The target is a YheU family protein from a Gammaproteobacteria bacterium.

Target sequence: MSEKNTDTPPNNLIIPYTSLSDLALTGIIDEYISRDSSFQDGTLQVKRERVLQGLKNNDLLINYSVREQSTNIRTRLEMSEHL

Starting nanobody, numbered sequentially along the chain: QVQLVESGGGSVQAGGSLRLSCAASGNTHSIYLLGWFRQAPGKEREGVAALITAIGYTYYADSVKGRFTVSLDNAKNTVYLQMNSLKPEDTALYYCAATAVAPRSRLLRPSQYDYWGQGTQVTVSA

The predicted pose of the binder on its target:
């Protein structure tokens, strides 16, 4: 354990979006768009660009959930308890 | 567009070790998840180990934890399975598998994987 101040193993692992292939990144983004009803009308490309901008400015993070064994996009606010 | 070729199988006595290799070729930079699976005669294919390439996260079936280690050599596009303290119940045809798609469920579920090798036989005698 590299940090002596935590006793809890991490349940969430942040995946840098820059470490992913275009195919993997687009798939993750498209999954997020399909689940988030806040994306009303608009082209898929516009929605993808909004998500990508969120990743670039760190408003959105790609998270691997160890407990759920799944990859998803979370907002920084959703993750703020663990800053 | 990804081809996978396993090697390193063979026969060994219980307690022995083997190291399996899986050489990946083609569009290998697109791979998100790598896995090792095995299938004994008359049984369903089961997951053994998985690795998320972007972060090096590894996950193991309970039956092999502490004995098997998965690793990746990016320079050679080769994933390895180091198998120590082998038991007769580890006897199976071992498969390497890959996908470019982020998993939505268990990492060791075969349906998560798009590309498969032909397998390499491991036989562990008592």
């Amino acid at each position: 354990m590299s940090e002596k101040n935590t006793d809890t193993p991490p349940n969430n692992l942040i995946i840098p979006y820059t470490s992913l292939s275009d195919l993997a990144l687009t798939g993750i983004i498209d999954e997020y768009i399909s689940r988030d009803s806040s994306f009303q009308d608009g082209t898929l490309q516009v929605k993808r660009e909004r998500v990508l901008q969120g990743l670039k400015n760190n408003d959105l993070l790609i998270n691997y959930s160890v407990r759920e064994q799944s990859t998803n996009i979370r907002t920084r606010l959703e993750m703020s308890e663990h800053l | 567009q990804v081809q996978l070729v396993e090697s390193g199988g063979g026969s060994v006595q219980a307690g022995g070790s083997l190291r399996l290799s899986c050489a990946a070729s083609g569009n290998t930079h697109s791979i998100y998840l790598l896995g090792w699976f095995r299938q004994a005669p008359g049984k369903e294919r089961e997951g053994v180990a998985a690795l998320i390439t972007a972060i090096g996260y590894t996950y193991y079936a309970d039956s092999v934890k502490g004995r098997f280690t998965v690793s990746l050599d990016n320079a050679k596009n080769t994933v390895y399975l180091q198998m120590n303290s082998l038991k007769p119940e580890d006897t199976a045809l071992y498969y390497c598998a890959a996908t470019a798609v982020a998993p939505r469920s268990r990492l060791l579920r075969p349906s998560q994987y798009d590309y498969w090798g032909q397998g390499t036989q491991v036989t562990v005698s008592a």

All structures and binding effects here are computed rather than measured, and they could be wrong.

The first step makes two swaps in the binder, Y32F in CDR1 and I52L in CDR2. Tyr32 rests against the target's Ile15 and Leu20 and hydrogen bonds to its Thr71, while Ile52 lies against its Tyr64. The computed result is essentially unaltered binding. Leu52 keeps the Tyr64 contact, and Phe32, lacking a hydroxyl, gives up Thr71 and sits against Leu20, Ala24 and Ile28. Elsewhere the binder's Pro103 reaches Tyr64 and its Tyr59 loses a hydrogen bond to the target's Gln69. Gains and losses may cancel. The starting design remains the incumbent, the best design so far, on which each step builds.

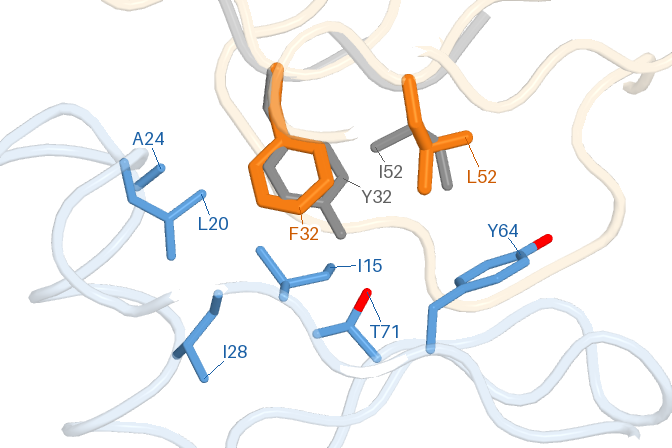
Y32F and I52L near Ile15, Leu20, Ala24, Ile28, Tyr64 and Thr71, with old side chains gray, new ones orange and target residues blue. Throughout, dashed lines are the polar contacts of just the one model drawn; some don't hold up in repeat predictions, and the text doesn't count them.

Next comes I52L alone, at the residue that touches Tyr64 on a target strand. The variant shows about the same predicted binding, and the incumbent stays. Leu52 still meets Tyr64, and the binder's Tyr59 now also leans on Gln69. Leucine and isoleucine are equally large and nonpolar, so the ring probably accepts either shape.

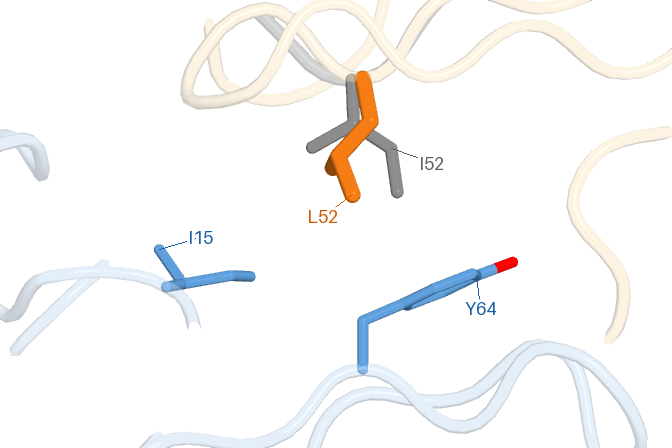
I52L beside the target's Ile15 and Tyr64.

L107F moves to CDR3, where Leu107 lies against the target's Tyr64 and makes a backbone hydrogen bond to its Gln69. Set against the incumbent, the variant is predicted to bind more weakly, and it is dropped. It has no reliable modelled position on the target, so its contacts are unknown. A rigid ring may fit poorly where leucine's smaller, branched side chain sits.

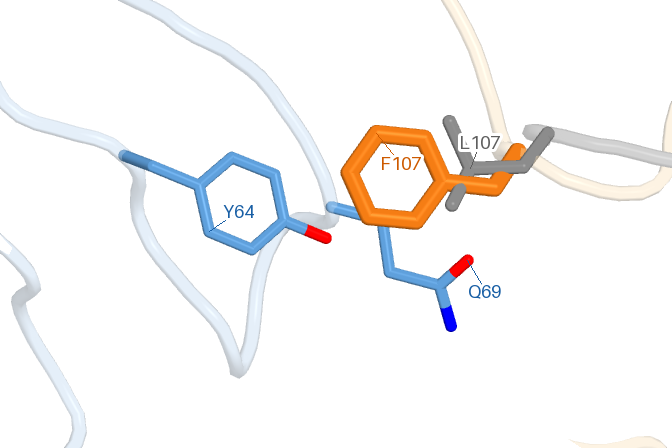
L107F with the target's Tyr64 and Gln69.

The next step pairs Y32V with Y57W. Tyr32 touches Ile15, Leu20 and Thr71, and Tyr57 in CDR2 spans the target's Leu13, Tyr64 and Val66. According to the prediction, the pair makes the binder worse at holding the target, so neither is kept. No dependable complex emerges. Valine loses the reach of the ring at one site and tryptophan adds bulk at the other, and either could be responsible.

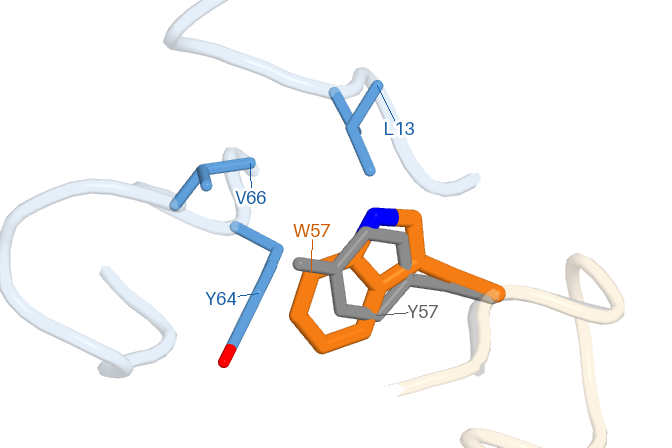
Y57W laid onto the earlier design's pose, with the target's Leu13, Tyr64 and Val66.

I52L now comes with Y59S, also in CDR2. Ile52 contacts Tyr64, and Tyr59 hydrogen bonds to the target's Gln69. On this prediction, the swaps would make binding little different, and the incumbent stands. Leu52 holds its contact, while the short Ser59 makes no lasting one. Since I52L alone is neutral, the Tyr59 hydrogen bond seems to contribute little, as is common for polar contacts that water can replace.

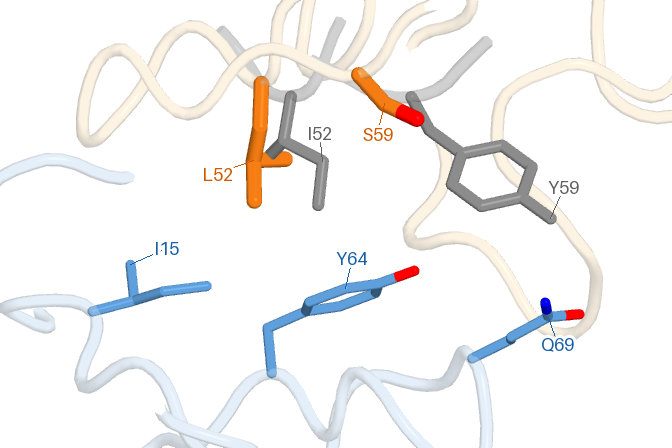
I52L and Y59S with the target's Ile15, Tyr64 and Gln69.

A102W replaces a CDR3 alanine that sits against Ile28 on a target helix. Following the swap, modelled binding is reduced, and the alanine stays. The variant cannot be placed on the target with confidence. A methyl group already reaches Ile28, which suggests a close approach with too little room for an indole.

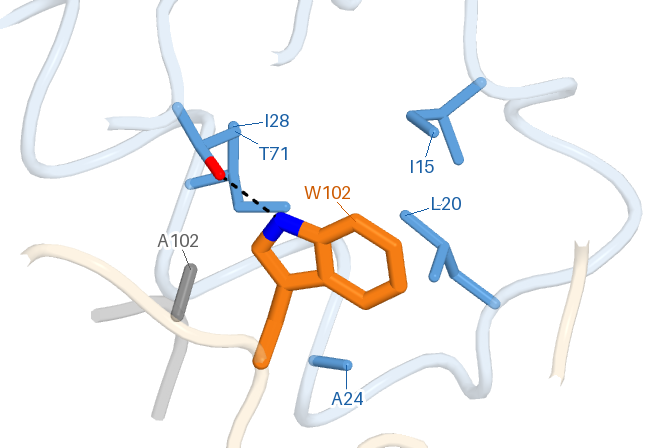
A102W among the target's Ile15, Leu20, Ala24, Ile28 and Thr71.

A100L changes another CDR3 alanine, this one touching the target's helical Leu23. The calculation gives much tighter binding, and the variant becomes the incumbent. Leu100 lies against Leu23, and the neighbouring Val101 now joins it, although the binder's Tyr32 leaves Ile15. The likely reason is that leucine covers nonpolar surface that alanine only begins to bury. Two nearby alanines can thus have very different amounts of room.

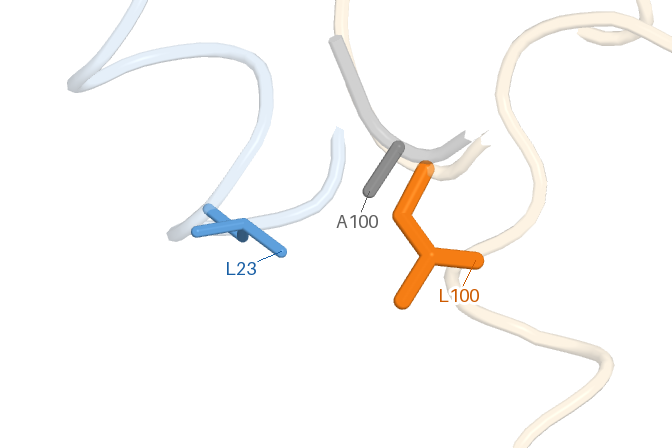
A100L beside the target's Leu23.

S30E in CDR1 and Q112N in CDR3 come together. Ser30 only grazes the target's Ser21, and Gln112 has no consistent contact. The variant shows improved binding in the prediction, and both swaps join Leu100 in the incumbent. Glu30 rests on Ser21, the binder's Ala54 gains a contact with the target's Ser19, and Asn112 stays clear of the target. Glutamate's longer reach toward a polar loop residue is a plausible explanation, but neither swap is tested alone.

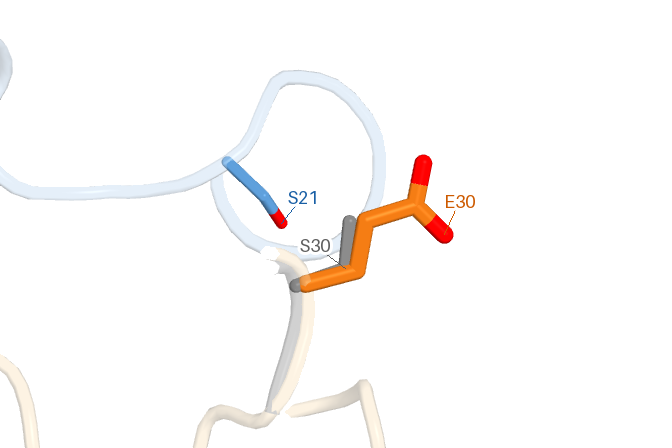
S30E beside the target's Ser21.

A54Q and Y57N both alter CDR2, where Ala54 touches Ser19 and Tyr57 covers Leu13, Tyr64 and Val66. Compared with the incumbent, this variant is expected to bind far more weakly, and it is set aside. Its placement is too uncertain to give contacts. Asparagine is a small, polar substitute for a ring on a largely nonpolar patch, and glutamine may crowd Ser19, but the two effects cannot be separated.

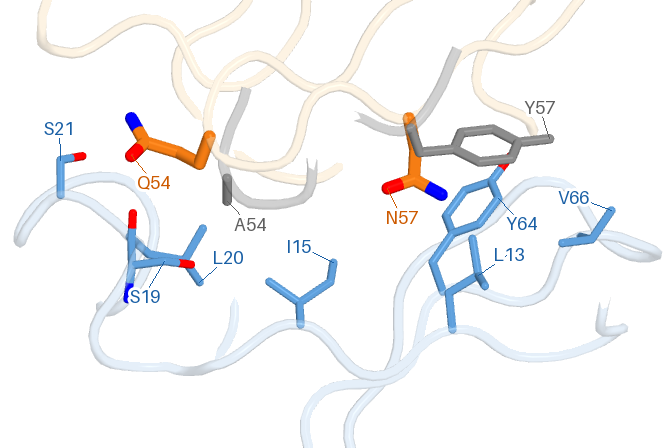
Y57N and A54Q with the target's Leu13, Ile15, Ser19, Leu20, Ser21, Tyr64 and Val66.

D114A removes a negative charge from a CDR3 residue with no persistent target contact. According to the prediction, the binder is no better or worse at holding the target, and Asp114 is retained. Ala114 does not engage the target either, so this position probably lies too far away for its charge to matter much.

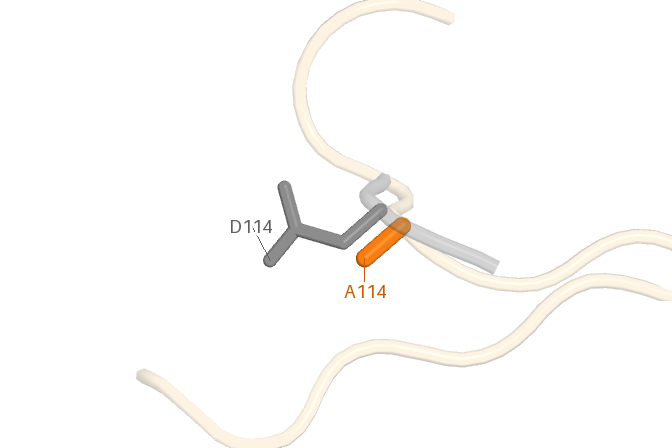
D114A, with no target residue close enough to be drawn.

A102L is combined with R104G in CDR3. Ala102 touches Ile28, and Arg104 forms a salt bridge with the target's helical Glu31. On this prediction, the pair would make binding much weaker, and the incumbent is unchanged. No trustworthy bound structure results. Leucine may crowd the spot as tryptophan seemed to, while glycine removes the salt bridge and could loosen the loop. Their separate costs are unknown.

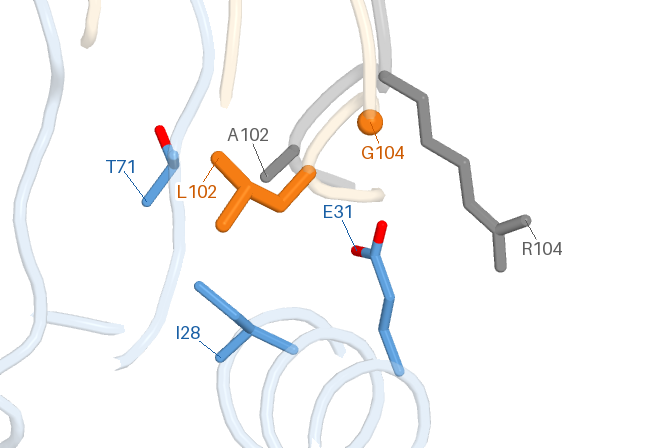
A102L and R104G with the target's Ile28, Glu31 and Thr71.

I52L returns, now in the design carrying Glu30, Leu100 and Asn112, where Ile52 still meets Tyr64. After the swap, computed binding is about the same, so isoleucine stays. Leu52 makes the same contact, again suggesting that the branching of this side chain matters little.

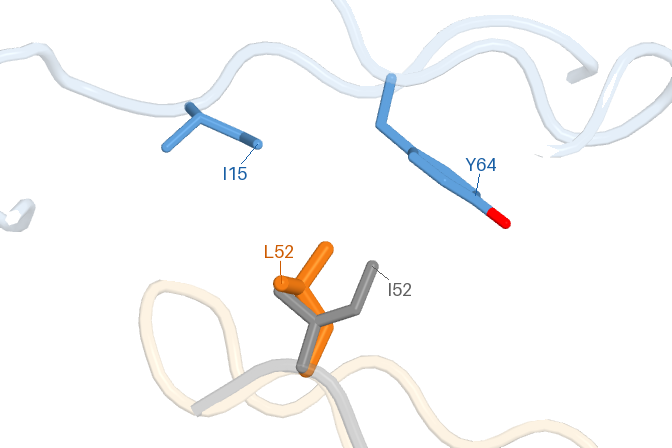
I52L in this background, with the target's Ile15 and Tyr64.

Y59M replaces a tyrosine that both leans on the target's Gln69 and hydrogen bonds to it. Binding is computed to be virtually unaltered, and the swap is not adopted. Met59 keeps the touch without the hydrogen bond. Together with the serine result, this points to a tolerant position.

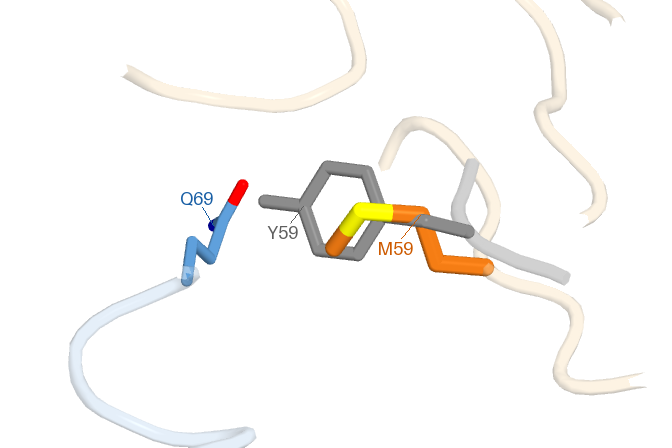
Y59M beside the target's Gln69.

R106G removes a CDR3 side chain that lies against the target's Gln69. The variant shows stronger predicted binding and takes over as the incumbent. Gly106 forms a backbone-to-backbone hydrogen bond with Gln69, and the binder's Ser105 hydrogen bonds to the backbone of the target's Glu68, while Leu107 loses its own backbone bond to Gln69. Glycine takes little space and allows unusual backbone angles, which probably lets the loop settle against the target's main chain.

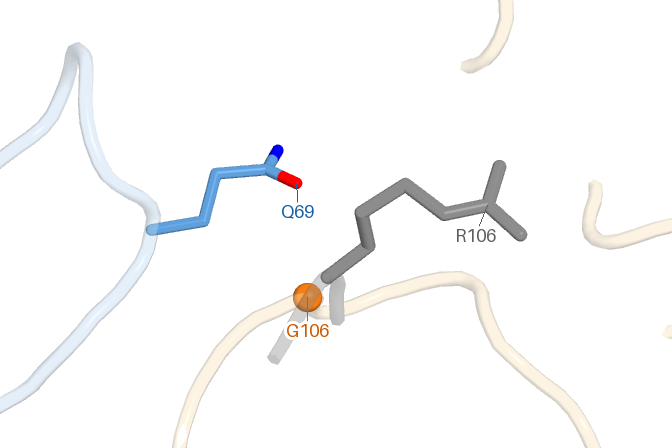
R106G beside the target's Gln69.

Y32L and Y57L turn two tyrosines into leucines. In the incumbent, Tyr32 touches Leu20 and Ala24 and hydrogen bonds to Thr71, and Tyr57 covers Leu13, Tyr64 and Val66. Next to that design, the variant is predicted to bind far more weakly, and it is discarded. It gives no convincing complex. Nonpolar character alone seems insufficient at one or both sites, perhaps because a flat ring spans surface that leucine cannot.

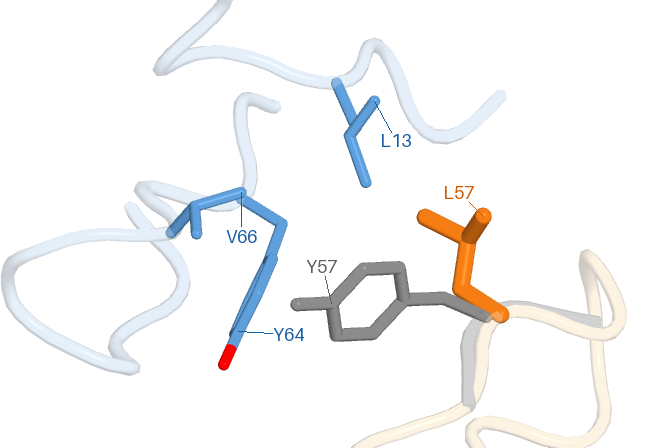
Y57L laid onto the earlier design's pose, with the target's Leu13, Tyr64 and Val66.

G106W puts a large ring on the glycine whose backbone pairs with Gln69. The prediction is that this makes the binder worse at holding the target, so glycine stays. Trp106 only brushes Gln69 and the backbone pairing is gone. Ser105 also loses its bond to Glu68, and Tyr32 its contact with Ala24. With both arginine and tryptophan faring worse than glycine, a bulky side chain here probably obstructs the close backbone approach.

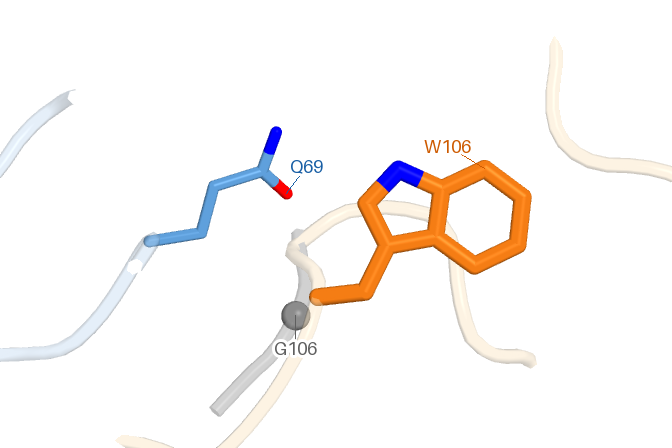
G106W beside the target's Gln69.

The best design overall carries S30E, A100L, R106G and Q112N, and it is predicted to bind far better than the start, with a confidently modelled interface.

Final sequence: QVQLVESGGGSVQAGGSLRLSCAASGNTHEIYLLGWFRQAPGKEREGVAALITAIGYTYYADSVKGRFTVSLDNAKNTVYLQMNSLKPEDTALYYCAATLVAPRSGLLRPSNYDYWGQGTQVTVSA

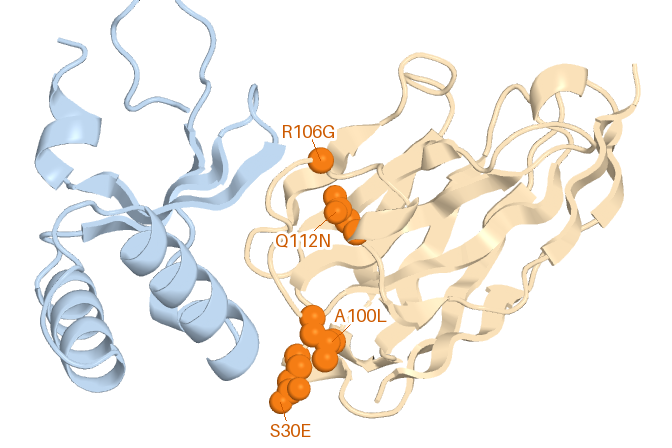
The whole final complex, with the target pale blue, the binder pale orange and the side chains that differ from the start as orange spheres.

The predictions favor a binder that covers two largely nonpolar patches on this target. On the helical side, they favor leucine at binder position 100, joined by Val101, against the target's Leu23, with a small Ala102 against Ile28 and an aromatic ring at 32 near Leu20 and Ala24. On the other patch, formed by the target's Leu13, Ile15, Tyr64 and Val66, the model uses the binder's Ile55, Tyr57 and Leu107, with isoleucine or leucine at 52. The case for both tyrosines rests on paired swaps.

At the target's Glu68 and Gln69, the predictions favor backbone hydrogen bonds from Ser105 and Gly106. Glu30 and Asn112 are favored as a pair, with only Glu30 touching the target, while positions 59 and 114 tolerate the changes tried. The role of Arg104 is unsettled, since in the final model it lies near the target's like-charged Arg35 rather than bridging to Glu31. The predictions argue against bulk at 102 and 106, phenylalanine at 107, and replacing both tyrosines at 32 and 57 with aliphatic side chains.